# Reading a minibinder interface on an L,D-transpeptidase

The target is the catalytic domain of a Hymenobacter L,D-transpeptidase: MCKMLKHFLSAFPLTAGLLLALVSCNETGSSQAAAGSPEPPFVPAAGTTATGTATNTPGAPTPDSLHLISPGRAGRLRLGMTEKKLLAVVPAGQLRRTTYQDKGLTLPAYEMTDAQQPAAPATILHLIGDSTHGYILRRIRIYDPQYRTAEGIGVGSPFGAARQNLGLTKVRPTPAGFAAVSGQVQMAWVIDPNSLPTKHPEEMNSADIPPAARITGVLLYR

The starting design is a 65-residue minibinder: NIYAKILIRIIRFYMRQFPVSDSVRARMESVLERVQAYDGAGGDDSDVYEDFFSELYELFDEAQQ

The predicted pose of the binder on its target:
């Protein structure tokens, strides 16, 4: 959200003329309203666990490189990679080919099980293309809490951590659920609807979502 | 620039958290320095940042072998 305050700070001269005065503590407190922290207020402060925030809890693992989420990439998977490359980097026993619907088209997908935690929720890989030109990886839908960003954000994280660290621009319904969107990095964060204060979340903006609302999925898309 | 901030943060995280060969480390440091220089000169061409991400992700592929 752009604010043009830097060009219009000249509006302040009116209050300075009042003074003749020599008040030394006059201007110290008024800038709080204009700045707003670029990060949301710290969420679990007083009255919360003392060990730390979200993924900084002792014993919560940092992701290994195979579970690192980054813009357009999760582990060895990268948006835009060919199906051939996908099959070369993921063992066949971890993939189950299936389909999904997109605007009336039936397109291929994979359910990918995790090698380290086979009981973890599968990661869903959506392909796009055709049999003549081949298929490419179009979307990655992550439900496995082992996957995390460098900031430690993933499935199970409080929404306030994502908002604070990854910049959220809007919220909207998606085929995978109601989600907050980090549009500049092409990530979306599916929010547990039971964590929301209303049954009509489509009327909310990012600031209305409780910082403690739980992320249930991470969507990588182009 | 947001892409520069994300690149710097991911590169530093990766080199801190994961073992990488000296060759890969030197090349990740080169990407980091070039991103900082481009951003510091006011660079904002999204195609340039996409090239930095592409180069970085090839290094991730090498590190994961």
């Amino acid at each position: 959200m752009c604010k043009m305050l830097k060009h219009f700070l000249s509006a302040f001269p009116l209050t300075a003329g009042l003074l003749l005065a020599l008040v030394s503590c006059n201007e110290t407190g008024s800038s709080q309203a204009a700045a707003g922290s670029p990060e949301p207020p710290f969420v679990p402060a007083a009255g919360t666990t003392a060990t730390g925030t979200a993924t900084n809890t002792p014993g919560a693992p940092t992701p290994d490189s195979l579970h690192l989420i980054s813009p357009g990439r999760a582990g060895r998977l990268r948006l835009g990679m060919t199906e051939k490359k996908l099959l070369a980097v993921v063992p066949a026993g971890q993939l189950r080919r299936t389909t999904y619907q997109d605007k009336g088209l039936t397109l291929p997908a994979y359910e990918m099980t995790d090698a380290q935690q086979p009981a973890a929720p599968a990661t869903i890989l959506h392909l796009i293309g055709d049999s003549t030109h081949g298929y490419i990886l179009r979307r990655i839908r992550i439900y496995d809490p082992q996957y995390r960003t460098a900031e430690g954000i993933g499935v199970g994280s409080p929404f306030g951590a994502a908002r604070q660290n990854l910049g959220l621009t809007k919220v909207r319904p998606t085929p995978a659920g109601f989600a907050a969107v980090s549009g500049q990095v092409q990530m979306a964060w599916v929010i547990d609807p039971n964590s929301l204060p209303t049954k009509h979340p489509e009327e909310m903006n990012s600031a209305d979502i409780p910082p403690a609302a739980r992320i249930t999925g991470v969507l990588l898309y182009r | 620039n947001i892409y520069a901030k994300i690149l710097i943060r991911i590169i530093r995280f990766y080199m801190r958290q994961f073992p990488v060969s000296d060759s890969v480390r030197a090349r990740m440091e080169s990407v980091l320095e070039r991103v900082q220089a481009y951003d510091g000169a006011g660079g904002d061409d999204s195609d340039v940042y996409e090239d930095f991400f592409s180069e970085l992700y090839e290094l991730f592929d090498e590190a994961q072998q």

The site is mostly loops. Binder helix 1 and the loop after it lie against target Thr62 to Ser65, Leu68, Pro71, Ala150, Glu151, Gln184 and Val185. Binder helix 3 faces target Ser70, Pro71 and a basic stretch containing Arg73, Arg76 and Arg78.

Nothing here is measured; every structure and effect is a prediction. Each variant is built from and compared with the baseline, the best design so far. Mutations are always in the binder.

## 1. Q64D

Binder Gln64, in helix 3, hydrogen-bonds to target Arg73 and the backbones of Ser65 and Gly75, while its own backbone bonds to target Arg76. Aspartate here is predicted to be deleterious.

It keeps the Arg76 bond and forms a salt bridge with Arg73. As the pose shifts, target Arg78 trades binder Ser54 for Glu58. The added charge pairing probably fails to repay the lost bonds to the target backbone.

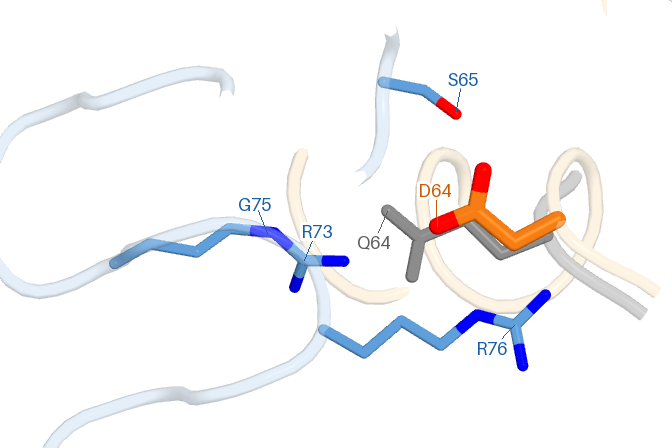
Q64D with target Ser65, Arg73, Gly75 and Arg76, showing the old side chain in gray, the new in orange and the target in blue. Only one of the repeated predictions is pictured each time, with dashes for its possible hydrogen bonds; a bond that most other predictions lack is treated as absent in the text.

## 2. I10L

Binder Ile10, in helix 1, only grazes target Ser70 and Pro71. Leucine is predicted to be strongly beneficial and becomes part of the baseline.

Leu10 rests against Ser70, and in the shifted pose binder Tyr57 gains packing with target Pro71 while binder Glu58 pairs with target Arg78. Moving the side chain's branch away from the backbone may let the helix seat better.

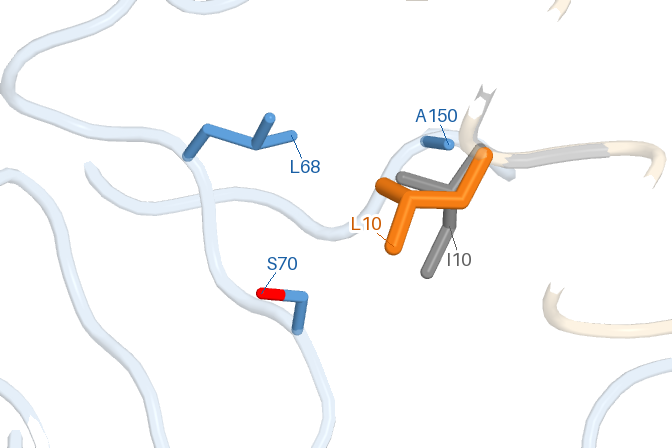
I10L with target Leu68, Ser70 and Ala150.

## 3. E29H, Q64Y

Binder Glu29, in helix 2, has no lasting target contact, while Gln64 hydrogen-bonds to target Ser65, Arg73 and Arg76. Together, the mutations are predicted to be strongly deleterious.

No reliable bound arrangement emerges. Tyrosine may suit glutamine's polar niche poorly, but neither mutation is isolated.

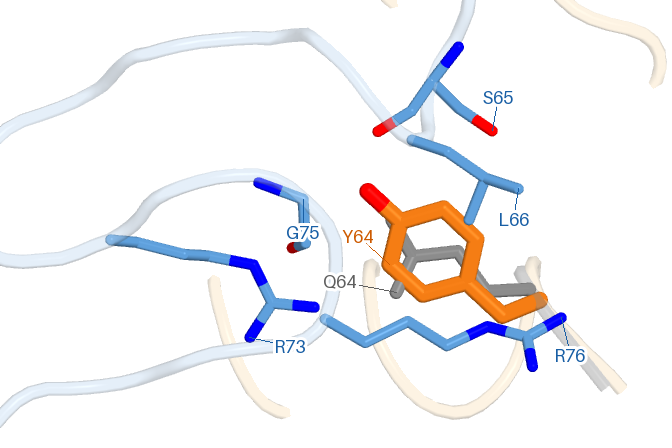
Q64Y among target Ser65, Leu66, Arg73 and Arg76.

## 4. L10K, M15S, S30A, F60L

Binder Leu10 touches target Ser70, and binder Phe60 in helix 3 lies against target Arg73. The binder's Met15 (helix 1) and Ser30 (helix 2) lack consistent target partners. The predicted effect is severely deleterious.

The binder cannot be placed with confidence. Burying a charge at position 10 is one plausible cause among the four changes.

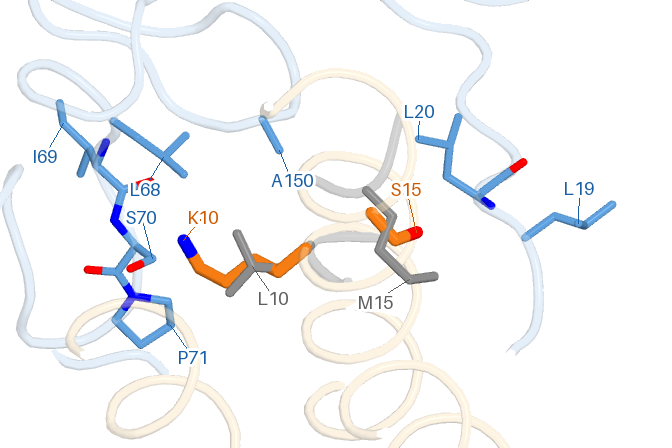
L10K and M15S, with target residues including Leu68, Ser70 and Pro71.

## 5. Y3R

Binder Tyr3, early in helix 1, leans on target Gln184 and hydrogen-bonds to its backbone. On this baseline, arginine is predicted to be highly deleterious.

The docking becomes uncertain. Losing the tyrosine contacts may matter in this background, though that does not establish a general need for a ring.

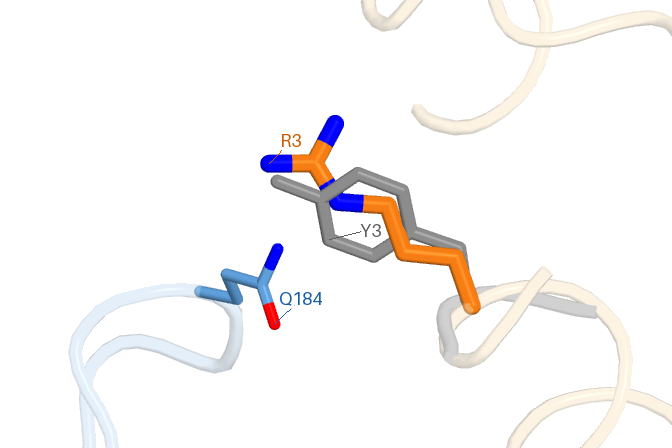
Y3R beside target Gln184.

## 6. R9L

From helix 1, binder Arg9 lies along target Glu151, forms a salt bridge with it and hydrogen-bonds to the backbone of target Asn165. The prediction for leucine is strongly deleterious.

There is no dependable pose to inspect. Leucine supplies neither charge nor side-chain hydrogen bonds, which likely explains the loss.

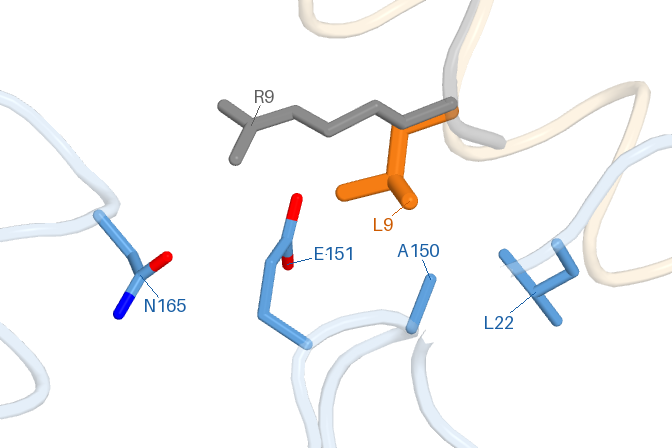
R9L with target Ala150, Glu151 and Asn165.

## 7. D47A

Binder Asp47, in helix 3, makes no persistent contact with the target. Replacing it is predicted to be markedly deleterious.

Alanine makes none either, but the pose moves and binder Tyr57 loses its packing against target Pro71. The effect seems indirect: aspartate near the start of a helix often stabilizes it.

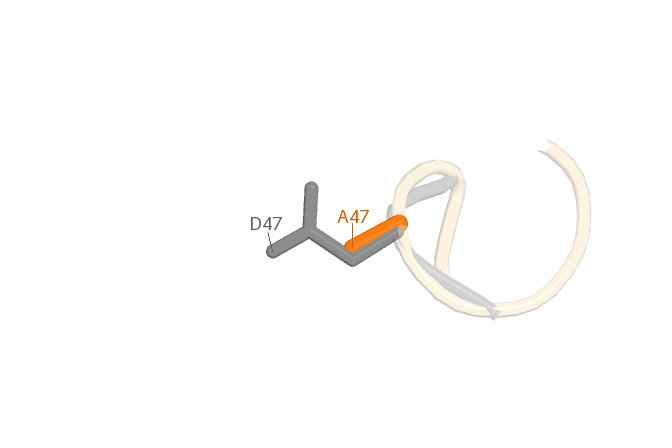
D47A, with no target residue near enough to show.

## 8. F13I

Binder Phe13, in helix 1, nestles among target Thr62, Pro63, Leu68 and Ala150. Isoleucine is predicted to have a large deleterious effect.

No convincing complex results. Hydrophobicity alone appears insufficient, perhaps because a shorter, branched side chain cannot span this patch as the ring does.

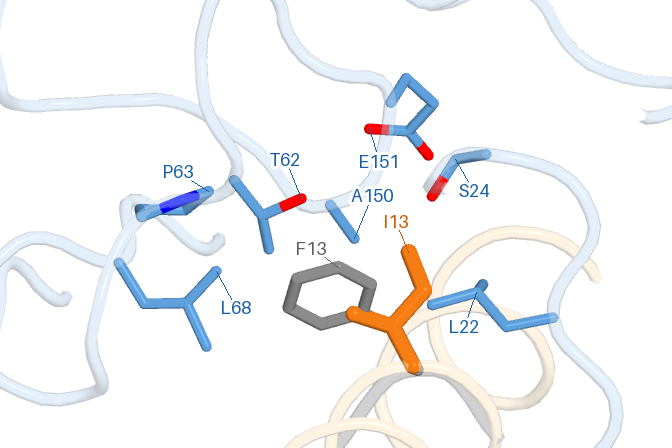
F13I with target Thr62, Pro63, Leu68 and Ala150.

## 9. E29L, E55A

Neither binder Glu29 in helix 2 nor Glu55 in helix 3 engages the target steadily. The pair of mutations is predicted to be strongly deleterious.

The binder's placement is unresolved, and direct contacts do not explain why.

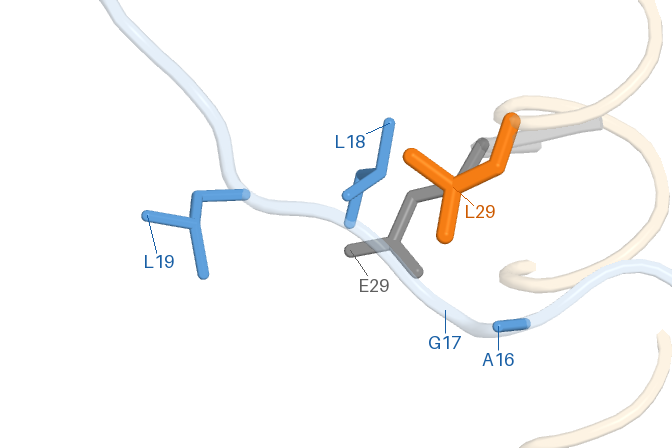
E29L with target Ala16, Gly17, Leu18 and Leu19.

## 10. R12K, S30A, E33A, D51G

The binder's Arg12 (helix 1), Ser30 and Glu33 (helix 2) and Asp51 (helix 3) all lack stable target contacts. This set is predicted to be highly deleterious.

It yields no trustworthy pose, and the contacts single out no culprit.

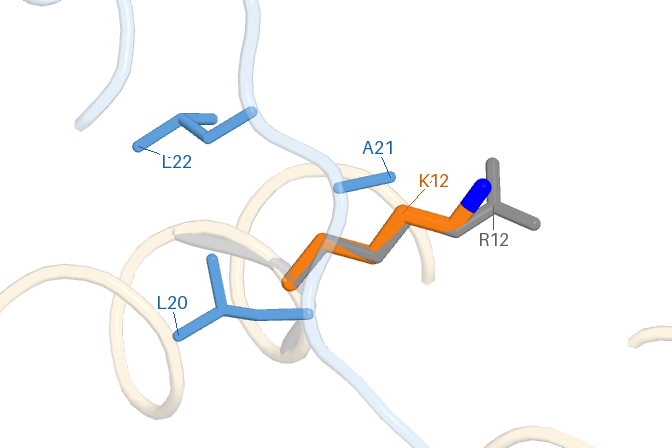
R12K with target Leu20, Ala21 and Leu22.

## 11. F18H

Binder Phe18, in the loop after helix 1, covers target Pro63, Asp64 and Ser65. A strongly deleterious effect is predicted for histidine.

The bound position is no longer well defined. A smaller, more polar ring probably covers this loop less well.

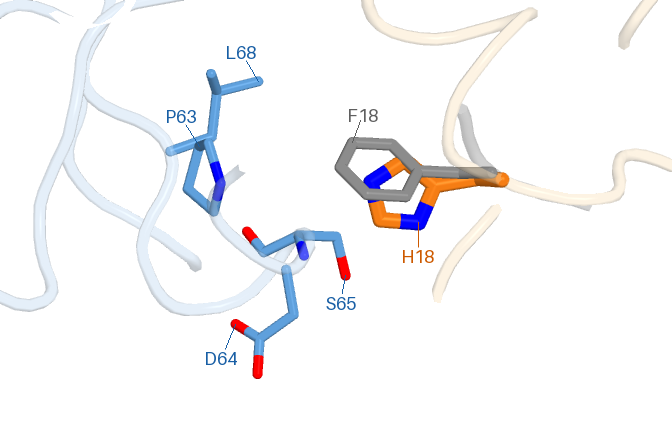
F18H with target Pro63, Asp64, Ser65 and Leu68.

## 12. F18Q, F53L

Binder Phe18 rests on target Pro63 to Ser65, and binder Phe53 in helix 3 meets target Pro71. Changing both is predicted to be severely deleterious.

Leu53 still reaches Pro71, but Gln18 disengages. The binder shifts, bringing Ile2 against target Leu166 and Gly167, and Tyr3 against target Val185. Meanwhile Tyr3 loses its hydrogen bond, binder Gln17 leaves target Thr62, and binder Phe60 leaves target Arg73. Given F18H, position 18 is the likelier cause, although F53L may contribute.

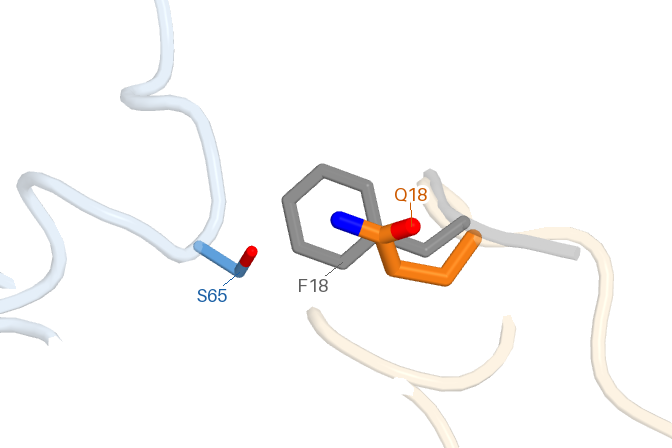
F18Q beside target Ser65.

## 13. E33A, D45T, D51G, E58D

Binder Glu58, in helix 3, forms a salt bridge with target Arg78. The binder's Glu33, Asp51 and loop residue Asp45 have no regular target partners. The combination is predicted to be beneficial, and all four mutations join I10L in the baseline.

Asp58 keeps the bridge and the other three stay unengaged. The pose adjusts so that binder Tyr3 touches target Val185 and binder Leu10 touches target Leu68. The shorter acid may draw the binder closer, but credit belongs to the set. E33A and D51G also appear in variant 10, showing how little a grouped result says about each member.

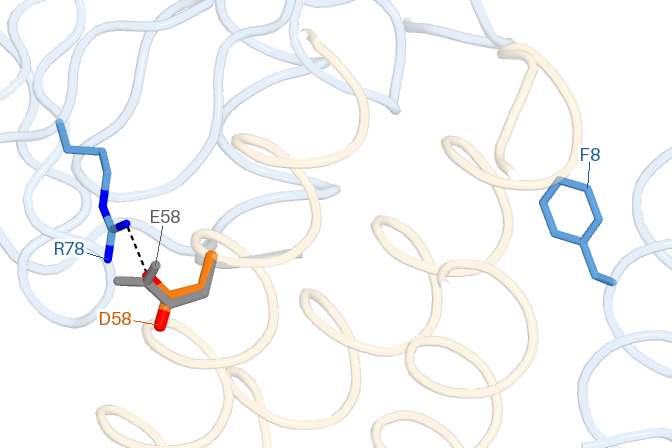
E58D with target Phe8 and Arg78.

## 14. I2K, F13V, F18Y, Q64Y

Binder Ile2, in helix 1, brushes target Asn165, Leu166 and Gln184. The binder's Phe13 spans target Thr62, Pro63, Leu68 and Ala150, its Phe18 covers target Asp64 and Ser65, and its Gln64 bonds to target Ser65, Arg73 and Arg76. The variant is predicted to be strongly deleterious.

Lys2 hydrogen-bonds to Gln184, and both tyrosines make packing contacts and bond to the target backbone. However, Val13 retains only Ala150, and Tyr64 loses Arg73. In the shifted pose, binder Arg9 loses its salt bridge and hydrogen bond, and binder Ile6 leaves target Val185. These losses probably outweigh the gains, consistent with F13I and R9L.

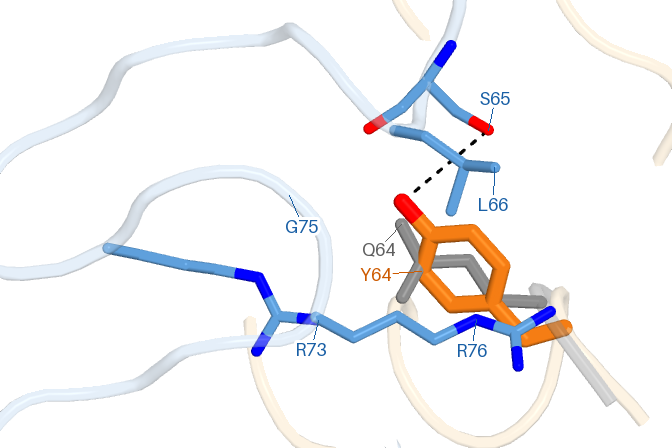
Q64Y with target Ser65, Leu66, Arg73, Gly75 and Arg76.

## 15. Y3Q, F18T, S54W, D61W

Binder Tyr3 contacts target Gln184 and Val185, and binder Phe18 contacts target Asp64 and Ser65. In binder helix 3, Ser54 skims target Arg78, while Asp61 pairs with target Arg73 and Arg78. Predictions rate these mutations as highly deleterious.

No credible pose remains. Removing an acid and crowding the arginines with tryptophans could be responsible, as could losing the ring at position 18.

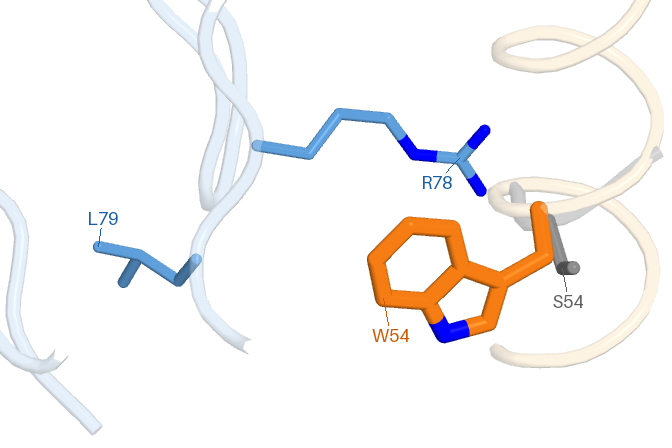
S54W with target Arg78 and Leu79.

## 16. Y3R, Q17H

Binder Tyr3 lies against target Gln184 and Val185 and bonds to the Gln184 backbone. At the other end of helix 1, binder Gln17 touches target Thr62. The pair is predicted to be beneficial, and both mutations enter the baseline.

The pose shifts, with Arg3 against Gln184 and His17 against Thr62, but these contacts do not explain the gain. Since Y3R alone is predicted to be highly deleterious in variant 5, its effect likely depends on His17, the variant 13 mutations or both.

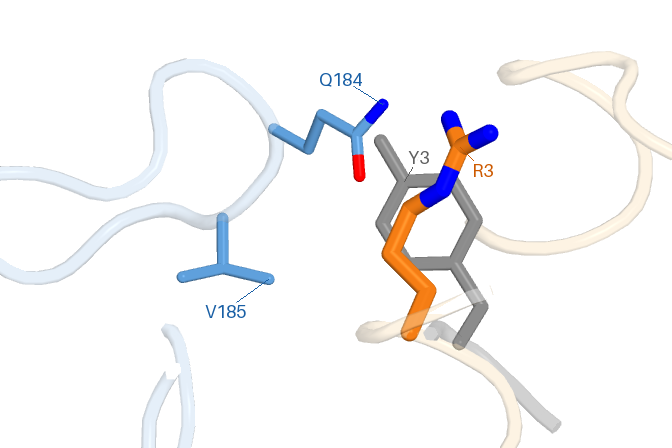
Y3R with target Gln184 and Val185.

## 17. I6A, L10E, Y57L, F60S

In binder helix 1, Ile6 meets target Pro71 and Val185, and Leu10 meets target Leu68 and Ser70. Binder Tyr57 sits among target Ser70, Pro71, Arg73 and Arg78, hydrogen-bonding to all but the last, and binder Phe60 lies on Arg73. The result is predicted to be strongly deleterious.

The complex cannot be modelled confidently. Trimming these side chains while adding a charge beside target Leu68 probably dismantles the central packing, though no single mutation can be blamed.

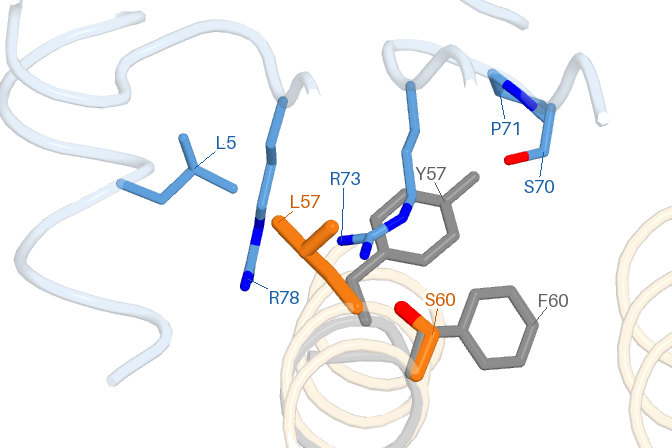
Y57L and F60S with target Ser70, Pro71, Arg73 and Arg78.

## What this target wants

The best design is variant 16, predicted to be far better than the start: NIRAKILIRLIRFYMRHFPVSDSVRARMESVLARVQAYDGAGGDTSDVYEGFFSELYDLFDEAQQ

It carries Y3R, I10L, Q17H, E33A, D45T, D51G and E58D.

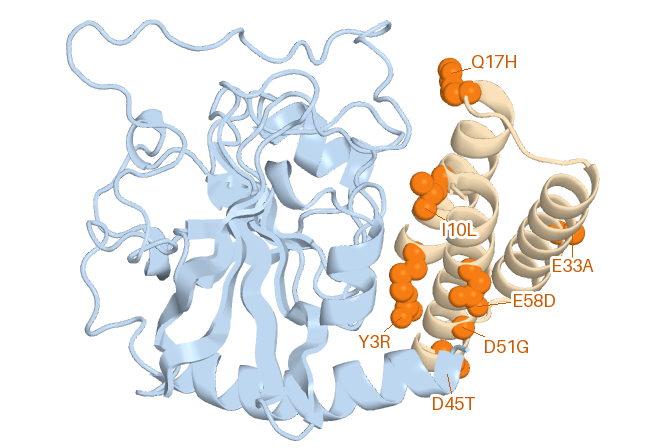
The final complex, with the target pale blue, the binder pale orange and side chains that differ from the start as orange spheres.

Along binder helix 1 and its following loop, the predictions favor arginine at 9 for target Glu151, leucine at 10 for target Leu68 and Ser70, and phenylalanines at 13 and 18 over the target loop running from Thr62 to Leu68. Single mutations support each choice. Binder Ile6 adds nonpolar packing, while the preference at position 3 depends on context.

On binder helix 3, they favor glutamine over aspartate at 64. The modelled interface also uses aromatics at 53, 57 and 60 around target Pro71 and Arg73, and acids at 58 and 61 facing the target arginines, although none of these is tested alone.

The predictions argue against shrinking the rings at binder positions 13 and 18, removing the charge at 9 and, less certainly, adding one at 10. They also favor keeping binder Asp47, a reminder that a residue without target contacts is not necessarily free to change.